Designing an antibody against a Lactobacillaceae protein

The starting design is an antibody Fv whose heavy and light loops both rest against the target, a pyridoxamine 5'-phosphate oxidase N-terminal domain-containing protein from Lactobacillaceae. All structures and binding effects here are computed, and none has been tested experimentally.

The target sequence is: MTLFEEFIQAARGLVFVATAKDNQPSLRIMGFAADPAKPNVWYLVSQPDAAKLVDLAANDQVAVMTPLNENGARIESNQATMARSNKKWADVQEYFTNPVFAKNHPHADQEVLLELTIHSARLSAYAGDETVTFD

The starting design is: VH: QVQLQQPGAELVMPGASVKLSCKASGYIDPNDVSHWVKQRPGEGLEWIGEIVSILDKTNDNQKFKGKATLTVDKSSSTAYMQLSSLTSEDSAVYYCARVLYGVNYYVDSNYWGQGTSVTVSS VL: DIQMTQSPSSLSASLGGKVTITCKASQDIKKYLAWYQHKPGKGPRLLIHYASRLQPGIPSRFSGSGSGRDYSFSISNLEPVDIATYYCLQEPSADTFGAGTKLELK

The two are predicted to dock like this:
């Protein structure tokens, strides 16, 4: 397990996502699951009429930050993109093992499947910081 | 390592309220889900509800609406459940749990208290 | 609301043997099902998450499987420490425990 994958586990399946349109930022917390083969690719769902989808259609650049945990562990990036995924819900549903996600998204198969790609991130902890970059 | 401390027993009068505590002995991740579970003598486990600390959101068993109120005091790392309008049906052992769900594969942590035995005298 | 039907209510088995416990949900719970062990005087212990994912530190003689509405849990090579009551717990809608299965040794 890489250092980045250890930080993903520490994120507890939650991420703050900032989107923007016309110099107006918007922020929300979202549930996610990481692709086990490509850990810098995260899957999320959104209601079809959500304001974030309008933002993302205009600007796919996002900033992300995971919640702070007991070790001060955090992933943060403003070098990330979010767009509709080419995958189907059936292709990724087994990655979403957190029952809190299931309670919040009882009809996830009817939501818009989003794909977050992190190109570069800062991994912060009380013990120190590190930057990781992905192709 | 987290340990959850619950009072061993509470003796209470019918019609009263009681506030049960569940104190963590170490740092609690703000992403915790706190659960409460009831077990009457000779019966199985019954889920009461949960509270997700960072979201300040509860999910409750409808059977316990109006009976149980869940809160968390983040500064003292203590979860609380208040039981109101006590009757003999509320006499049970009440367990608390702190569950921290990981991403994809397993639960990162799952800690349970030893239970509080509530006896409603009548 | 989701009902869980757990079978059997009790089991009696020999050391070194194998037992299987089942839970049937009233609707598709999409593998959001956990298995717990509960011993008198102790809090419940999580064994299996997401139908089949064994928790760290739990012996590999414990296993779970299933999908949709139908789930099973097995203990092989039974040991005296396995004397307990076992519960399934469904999680995608307000959590519900099965009625439990009391395991005893012959």

Numbering is sequential along each chain. Antibody residues are marked heavy or light, and unmarked residues belong to the target. In the third heavy loop, heavy V103 meets I8, R12 and F32, and heavy Y101 lies along N98, P99 and V100. Light Y32 covers F96 through P99 and A102. Heavy D29 and heavy D108 form salt bridges with R12, as heavy E50 and light D95 do with K103.

The first round changes K to Y at heavy position 57, which hydrogen-bonds to N104, and G to S at heavy 102, which grazes Q9 and N98. Is predicted binding weaker than at the start? No, comparable binding is predicted, and the starting design remains the running best. Heavy S102 gains a hydrogen bond to Q9 while the bond to N104 disappears, possibly an even trade.

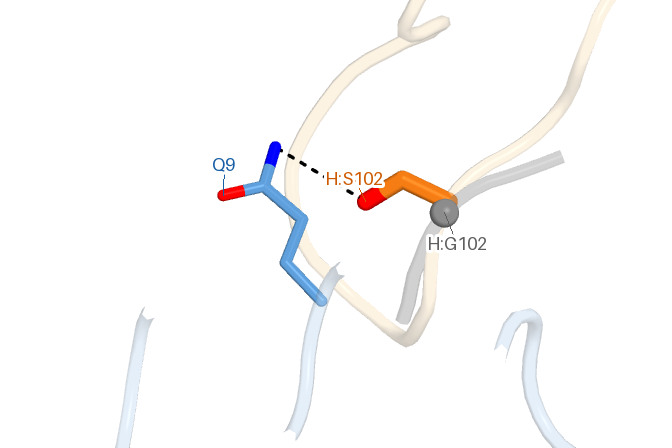
G to S at heavy 102 beside Q9, with the old side chain gray, the new one orange and target residues blue. Dashes in these pictures mark polar contacts in a single prediction; a bond that most other predictions lack is treated as absent in the text.

How does predicted affinity respond to V to I at heavy 103, against I8, R12 and F32, with Y to F at light 32, hydrogen-bonded to the F96 backbone? It holds steady, and neither is kept. Heavy I103 meets only Q9, and light F32, lacking the hydroxyl, loses that bond. New hydrogen bonds elsewhere, to N104 and R12, may compensate.

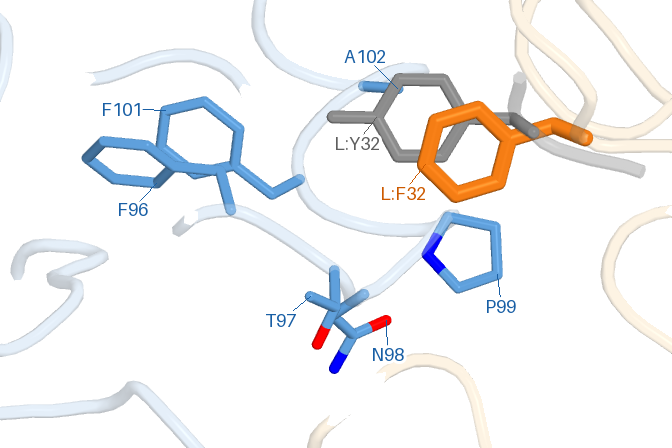
Y to F at light 32, near F96, T97 and P99.

Does Y to Q at heavy 27, against N69 and E70, with N to D at heavy 104, hydrogen-bonded to the A34 backbone, improve or spoil binding? The pair is predicted to spoil it. Heavy Q27 retains only E70, and heavy D104 has no stable partner, perhaps because aspartate cannot donate a hydrogen bond to a backbone carbonyl.

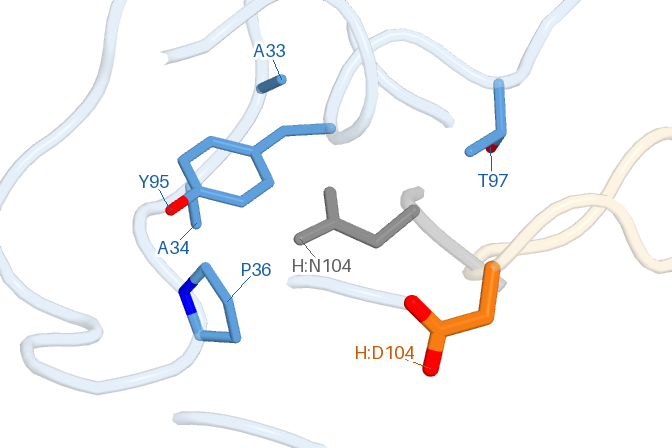
N to D at heavy 104, near A34 and Y95.

Next come G to S at heavy 102, grazing Q9 and N98, and P to Y at light 92, grazing A102 and K103. Is this variant expected to bind less well? No, better binding is expected, and both enter the running best. Light Y92 leans on A102 and hydrogen-bonds to the P106 backbone, while heavy S102 makes little contact. Tyrosine's reach is a plausible explanation, though it is not tested alone.

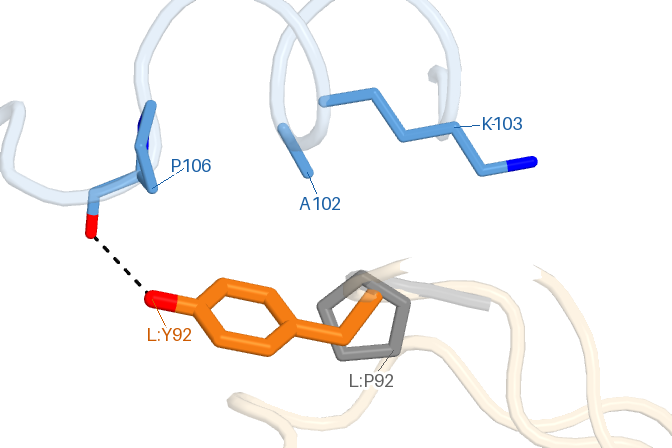
P to Y at light 92, near A102, K103 and P106.

What happens to predicted affinity with D to Y at heavy 29, now against N69 and near E70, and P to V at heavy 30, against L68? It stays level, so neither is kept. Heavy Y29 finds no lasting contact and heavy V30 only skims the surface. Relief of charge repulsion from E70 may offset the lost packing.

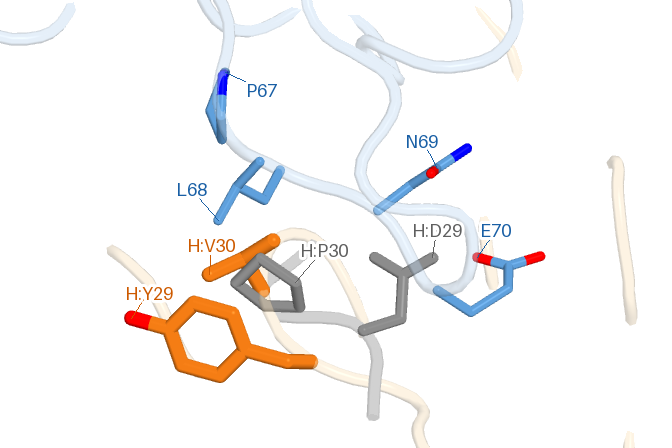
P to V at heavy 30 and D to Y at heavy 29, near P67 through E70.

This round changes I to V at heavy 28, grazing E70; Y to F at heavy 101, along N98 through V100; and Y to N at light 50, against T97. Do they help or harm binding? They are predicted to harm it. Heavy V28 loses touch, heavy F101 gives up V100, and light N50 still meets T97. Thinner coverage of this stretch may be responsible.

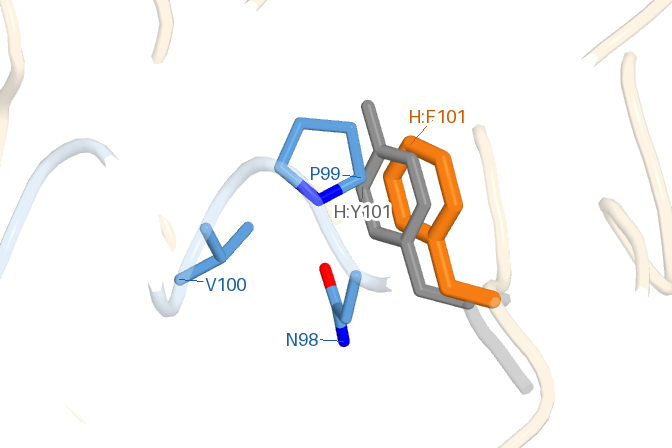
Y to F at heavy 101, near N98, P99 and V100.

Take D to S at heavy 29, against N69; Y to V at light 32, covering F96 through P99 and A102; and R to K at light 53, brushing E94 and T97. Is this variant predicted to bind less well than the running best? Yes, its predicted binding is far weaker. Light V32 retains only P99 and A102, and the other new residues make little or no contact. Valine's short reach and missing hydroxyl probably contribute.

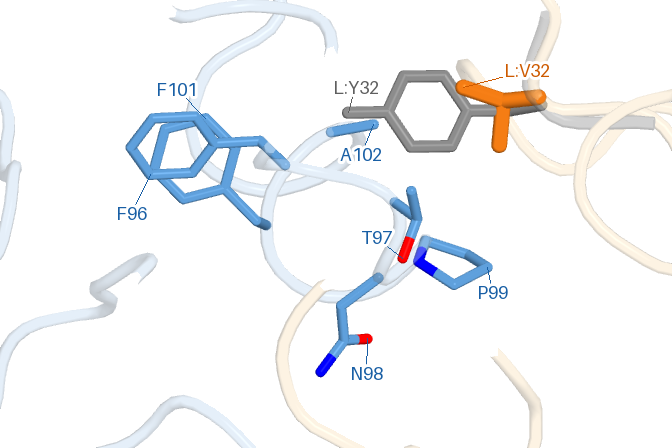
Y to V at light 32, near F96, P99 and A102.

How does predicted affinity change with N to F at heavy 31, against R12 and P67, and H to Q at light 49, a framework residue hydrogen-bonded to the T97 backbone? It falls. Heavy F31 adds L14, but light Q49 loses its hold, and packing against N69, V100 and I29 lapses elsewhere. The added hydrophobic contact apparently cannot repay those losses.

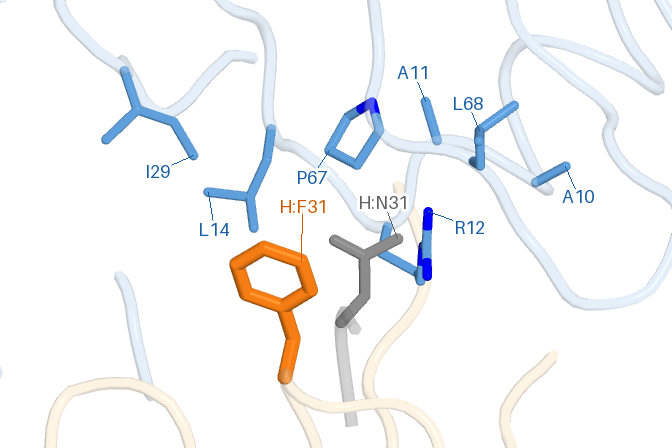
N to F at heavy 31, near R12, L14 and P67.

Consider I to Q at heavy 28, grazing E70; K to R at light 30, currently without a stable partner; and Y to W at light 50, against T97. Do they improve or spoil binding? They are predicted to improve it, and all are carried forward. Heavy Q28 hydrogen-bonds to E70 through its own backbone, light R30 brushes Q93, and light W50 keeps T97. The new bond may help, but the credit cannot be divided.

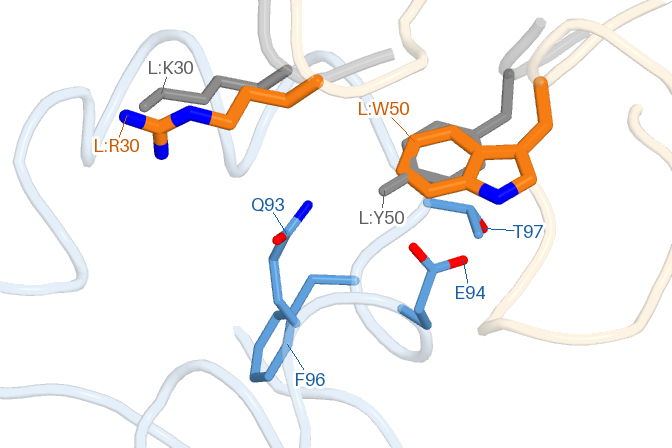
Y to W at light 50 and K to R at light 30, near Q93 and T97.

Now come Q to K at heavy 28, bonded to E70; Y to H at heavy 105, against P36; and W to T at light 50, against T97. Is the expected binding weaker than for the running best? Yes, it is. Heavy K28 keeps the backbone bond, but heavy H105 leaves P36 and light T50 leaves T97, suggesting that the smaller side chains fall short.

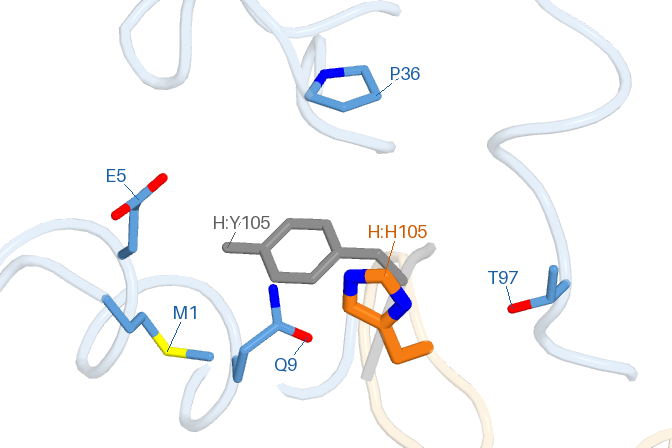
Y to H at heavy 105, near Q9, P36 and T97.

The next substitutions are Y to L at heavy 27, grazing E70; I to L at heavy 54, against P67; and N to Y at heavy 104, hydrogen-bonded to A34 and T97. Where does predicted affinity go? It holds steady, and none is kept. Heavy L27 still grazes E70, heavy L54 adds L14, and heavy Y104 lies against E5, I8, Q9 and A34. Broader packing may replace the lost bonds.

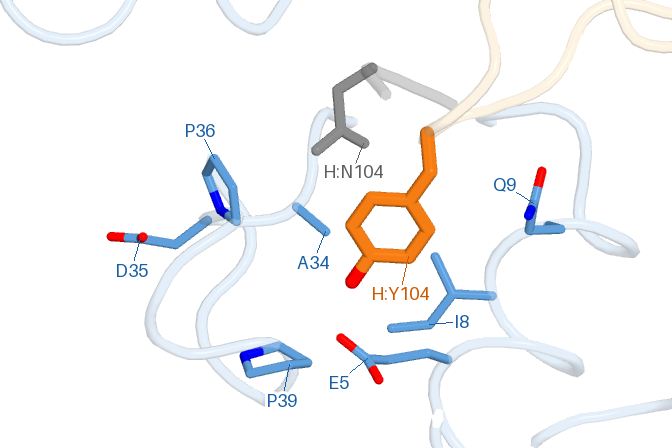
N to Y at heavy 104, near E5, I8, Q9 and A34, with the old binder laid onto the new pose.

Does binding gain or suffer from L to I at heavy 55, against I29; L to V at heavy 100, against R12; and W to Y at light 50, against T97? It is predicted to do neither, so the running best stands. Light Y50 adds E94 and a hydrogen bond to the Q93 backbone, heavy V100 keeps R12, and heavy I55 loosens from I29. Gains and losses may cancel.

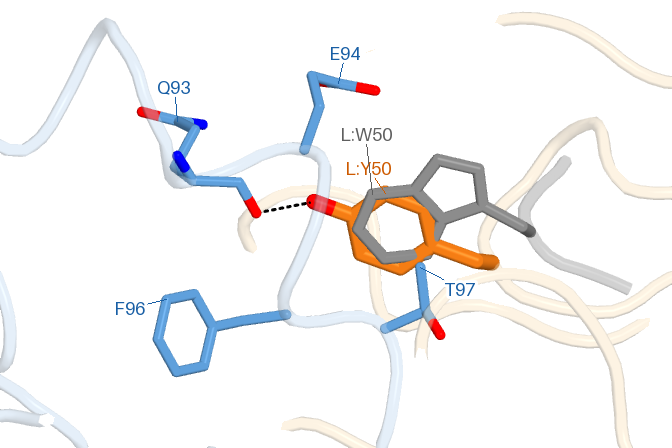
W to Y at light 50, near Q93, E94 and T97.

Is binding expected to weaken with P to V at heavy 30, against N69; I to A at heavy 54, against P67; and E to G at light 91, against P99? Yes, the variant is predicted to bind less well. Each replacement only skims the target, so lost packing is a likely cause, perhaps along with more flexible loops.

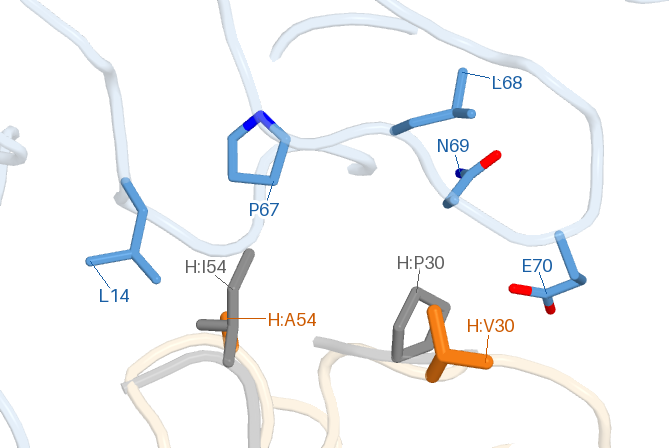
P to V at heavy 30 and I to A at heavy 54, near L14, P67 and N69.

What becomes of predicted affinity with V to L at heavy 52, against V100, and Y to M at light 32, bonded to F96 and covering T97, P99 and A102? It falls sharply. Heavy L52 makes only glancing contact, and light M32 retains just A102. Methionine offers neither a flat ring nor a hydroxyl, which may explain part of the drop.

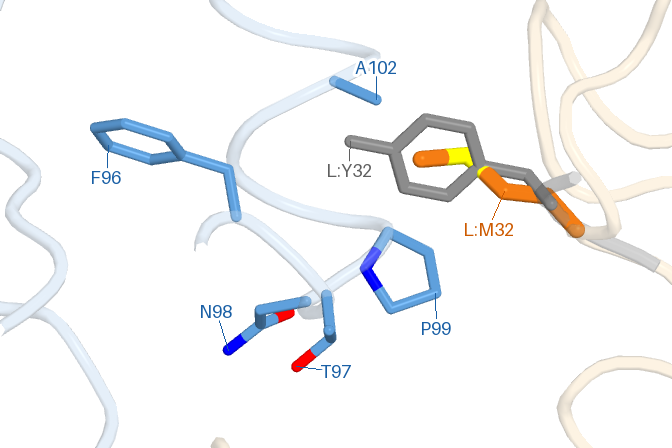
Y to M at light 32, near F96, P99 and A102.

This round brings Y to H at heavy 101, along N98 through V100; Y to W at light 32, bonded to F96; and A to R at light 94, grazing K103. Do they improve or spoil binding? They are predicted to spoil it badly. The complex cannot be modelled reliably, so there are no contacts to explain why.

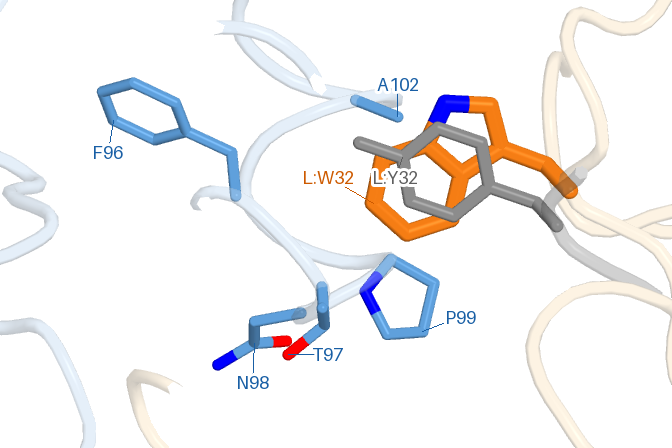
Y to W at light 32, with F96 through P99 and A102.

Is binding expected to weaken with Y to M at heavy 105, against P36, and W to Y at light 50, against T97? No, better binding is expected, and both are kept. Heavy M105 settles against Q9, light Y50 meets E94 and T97, and light R30 bonds to the P106 backbone and pairs with D109. Similar light-chain contacts appeared earlier without a net gain, so methionine may matter, though that round had other substitutions too.

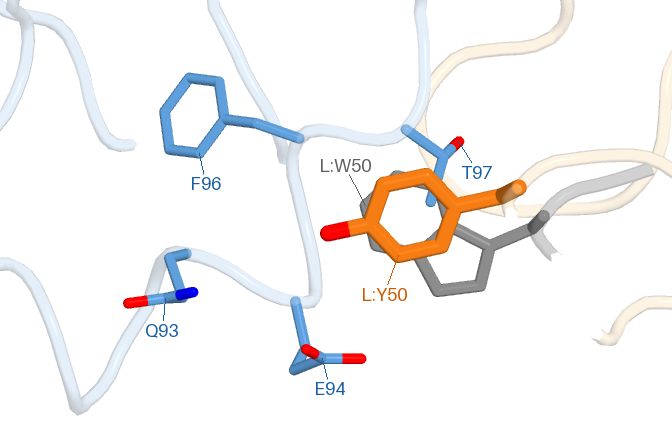
W to Y at light 50, near E94, F96 and T97.

How does predicted affinity respond to I to L at heavy 54, against L14 and P67, with Y to I at light 50, against E94 and T97? It falls steeply. Heavy L54 keeps both contacts, whereas light I50 loses E94, light Y32 loses packing against F96, and light R30 loses its bond to P106. Removing the ring may unsettle its neighbours.

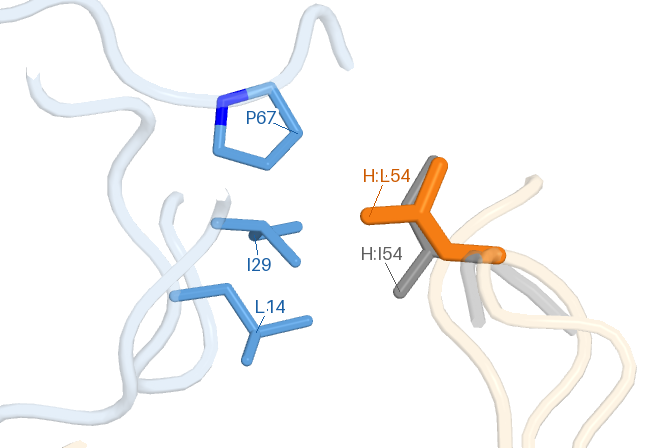
I to L at heavy 54, near L14, I29 and P67.

The best design overall carries heavy Q28, heavy S102, heavy M105, light R30 and light Y92, with light Y50 restored. It is predicted to bind far better than the start.

Its sequence is: VH: QVQLQQPGAELVMPGASVKLSCKASGYQDPNDVSHWVKQRPGEGLEWIGEIVSILDKTNDNQKFKGKATLTVDKSSSTAYMQLSSLTSEDSAVYYCARVLYSVNMYVDSNYWGQGTSVTVSS VL: DIQMTQSPSSLSASLGGKVTITCKASQDIRKYLAWYQHKPGKGPRLLIHYASRLQPGIPSRFSGSGSGRDYSFSISNLEPVDIATYYCLQEYSADTFGAGTKLELK

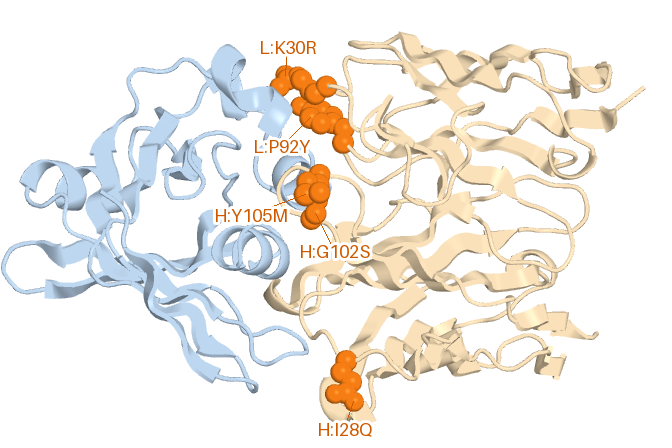
The final complex, with the target pale blue, the binder pale orange and side chains that differ from the start as orange spheres.

The predictions favor aromatic cover over the target's stretch from E94 to A102: tyrosine at light 32 and heavy 101, and tyrosine or tryptophan at light 50. Around these, they favor hydrogen bonds to the target backbone from light H49 and light Y92. Charges are matched, with heavy D29 and heavy D108 at R12, heavy E50 and light D95 at K103, light K31 and light R53 at E94, and light R30 at D109. Hydrophobic side chains complete the interface, at heavy 103 and 105 near Q9 and at heavy 52, 54 and 55 against V100, L14, P67 and I29.

The predictions disfavor variants with valine, methionine or tryptophan at light 32, a nonaromatic residue at light 50, aspartate at heavy 104, or several packing side chains trimmed together. Because every round combines substitutions, each of these preferences remains an inference.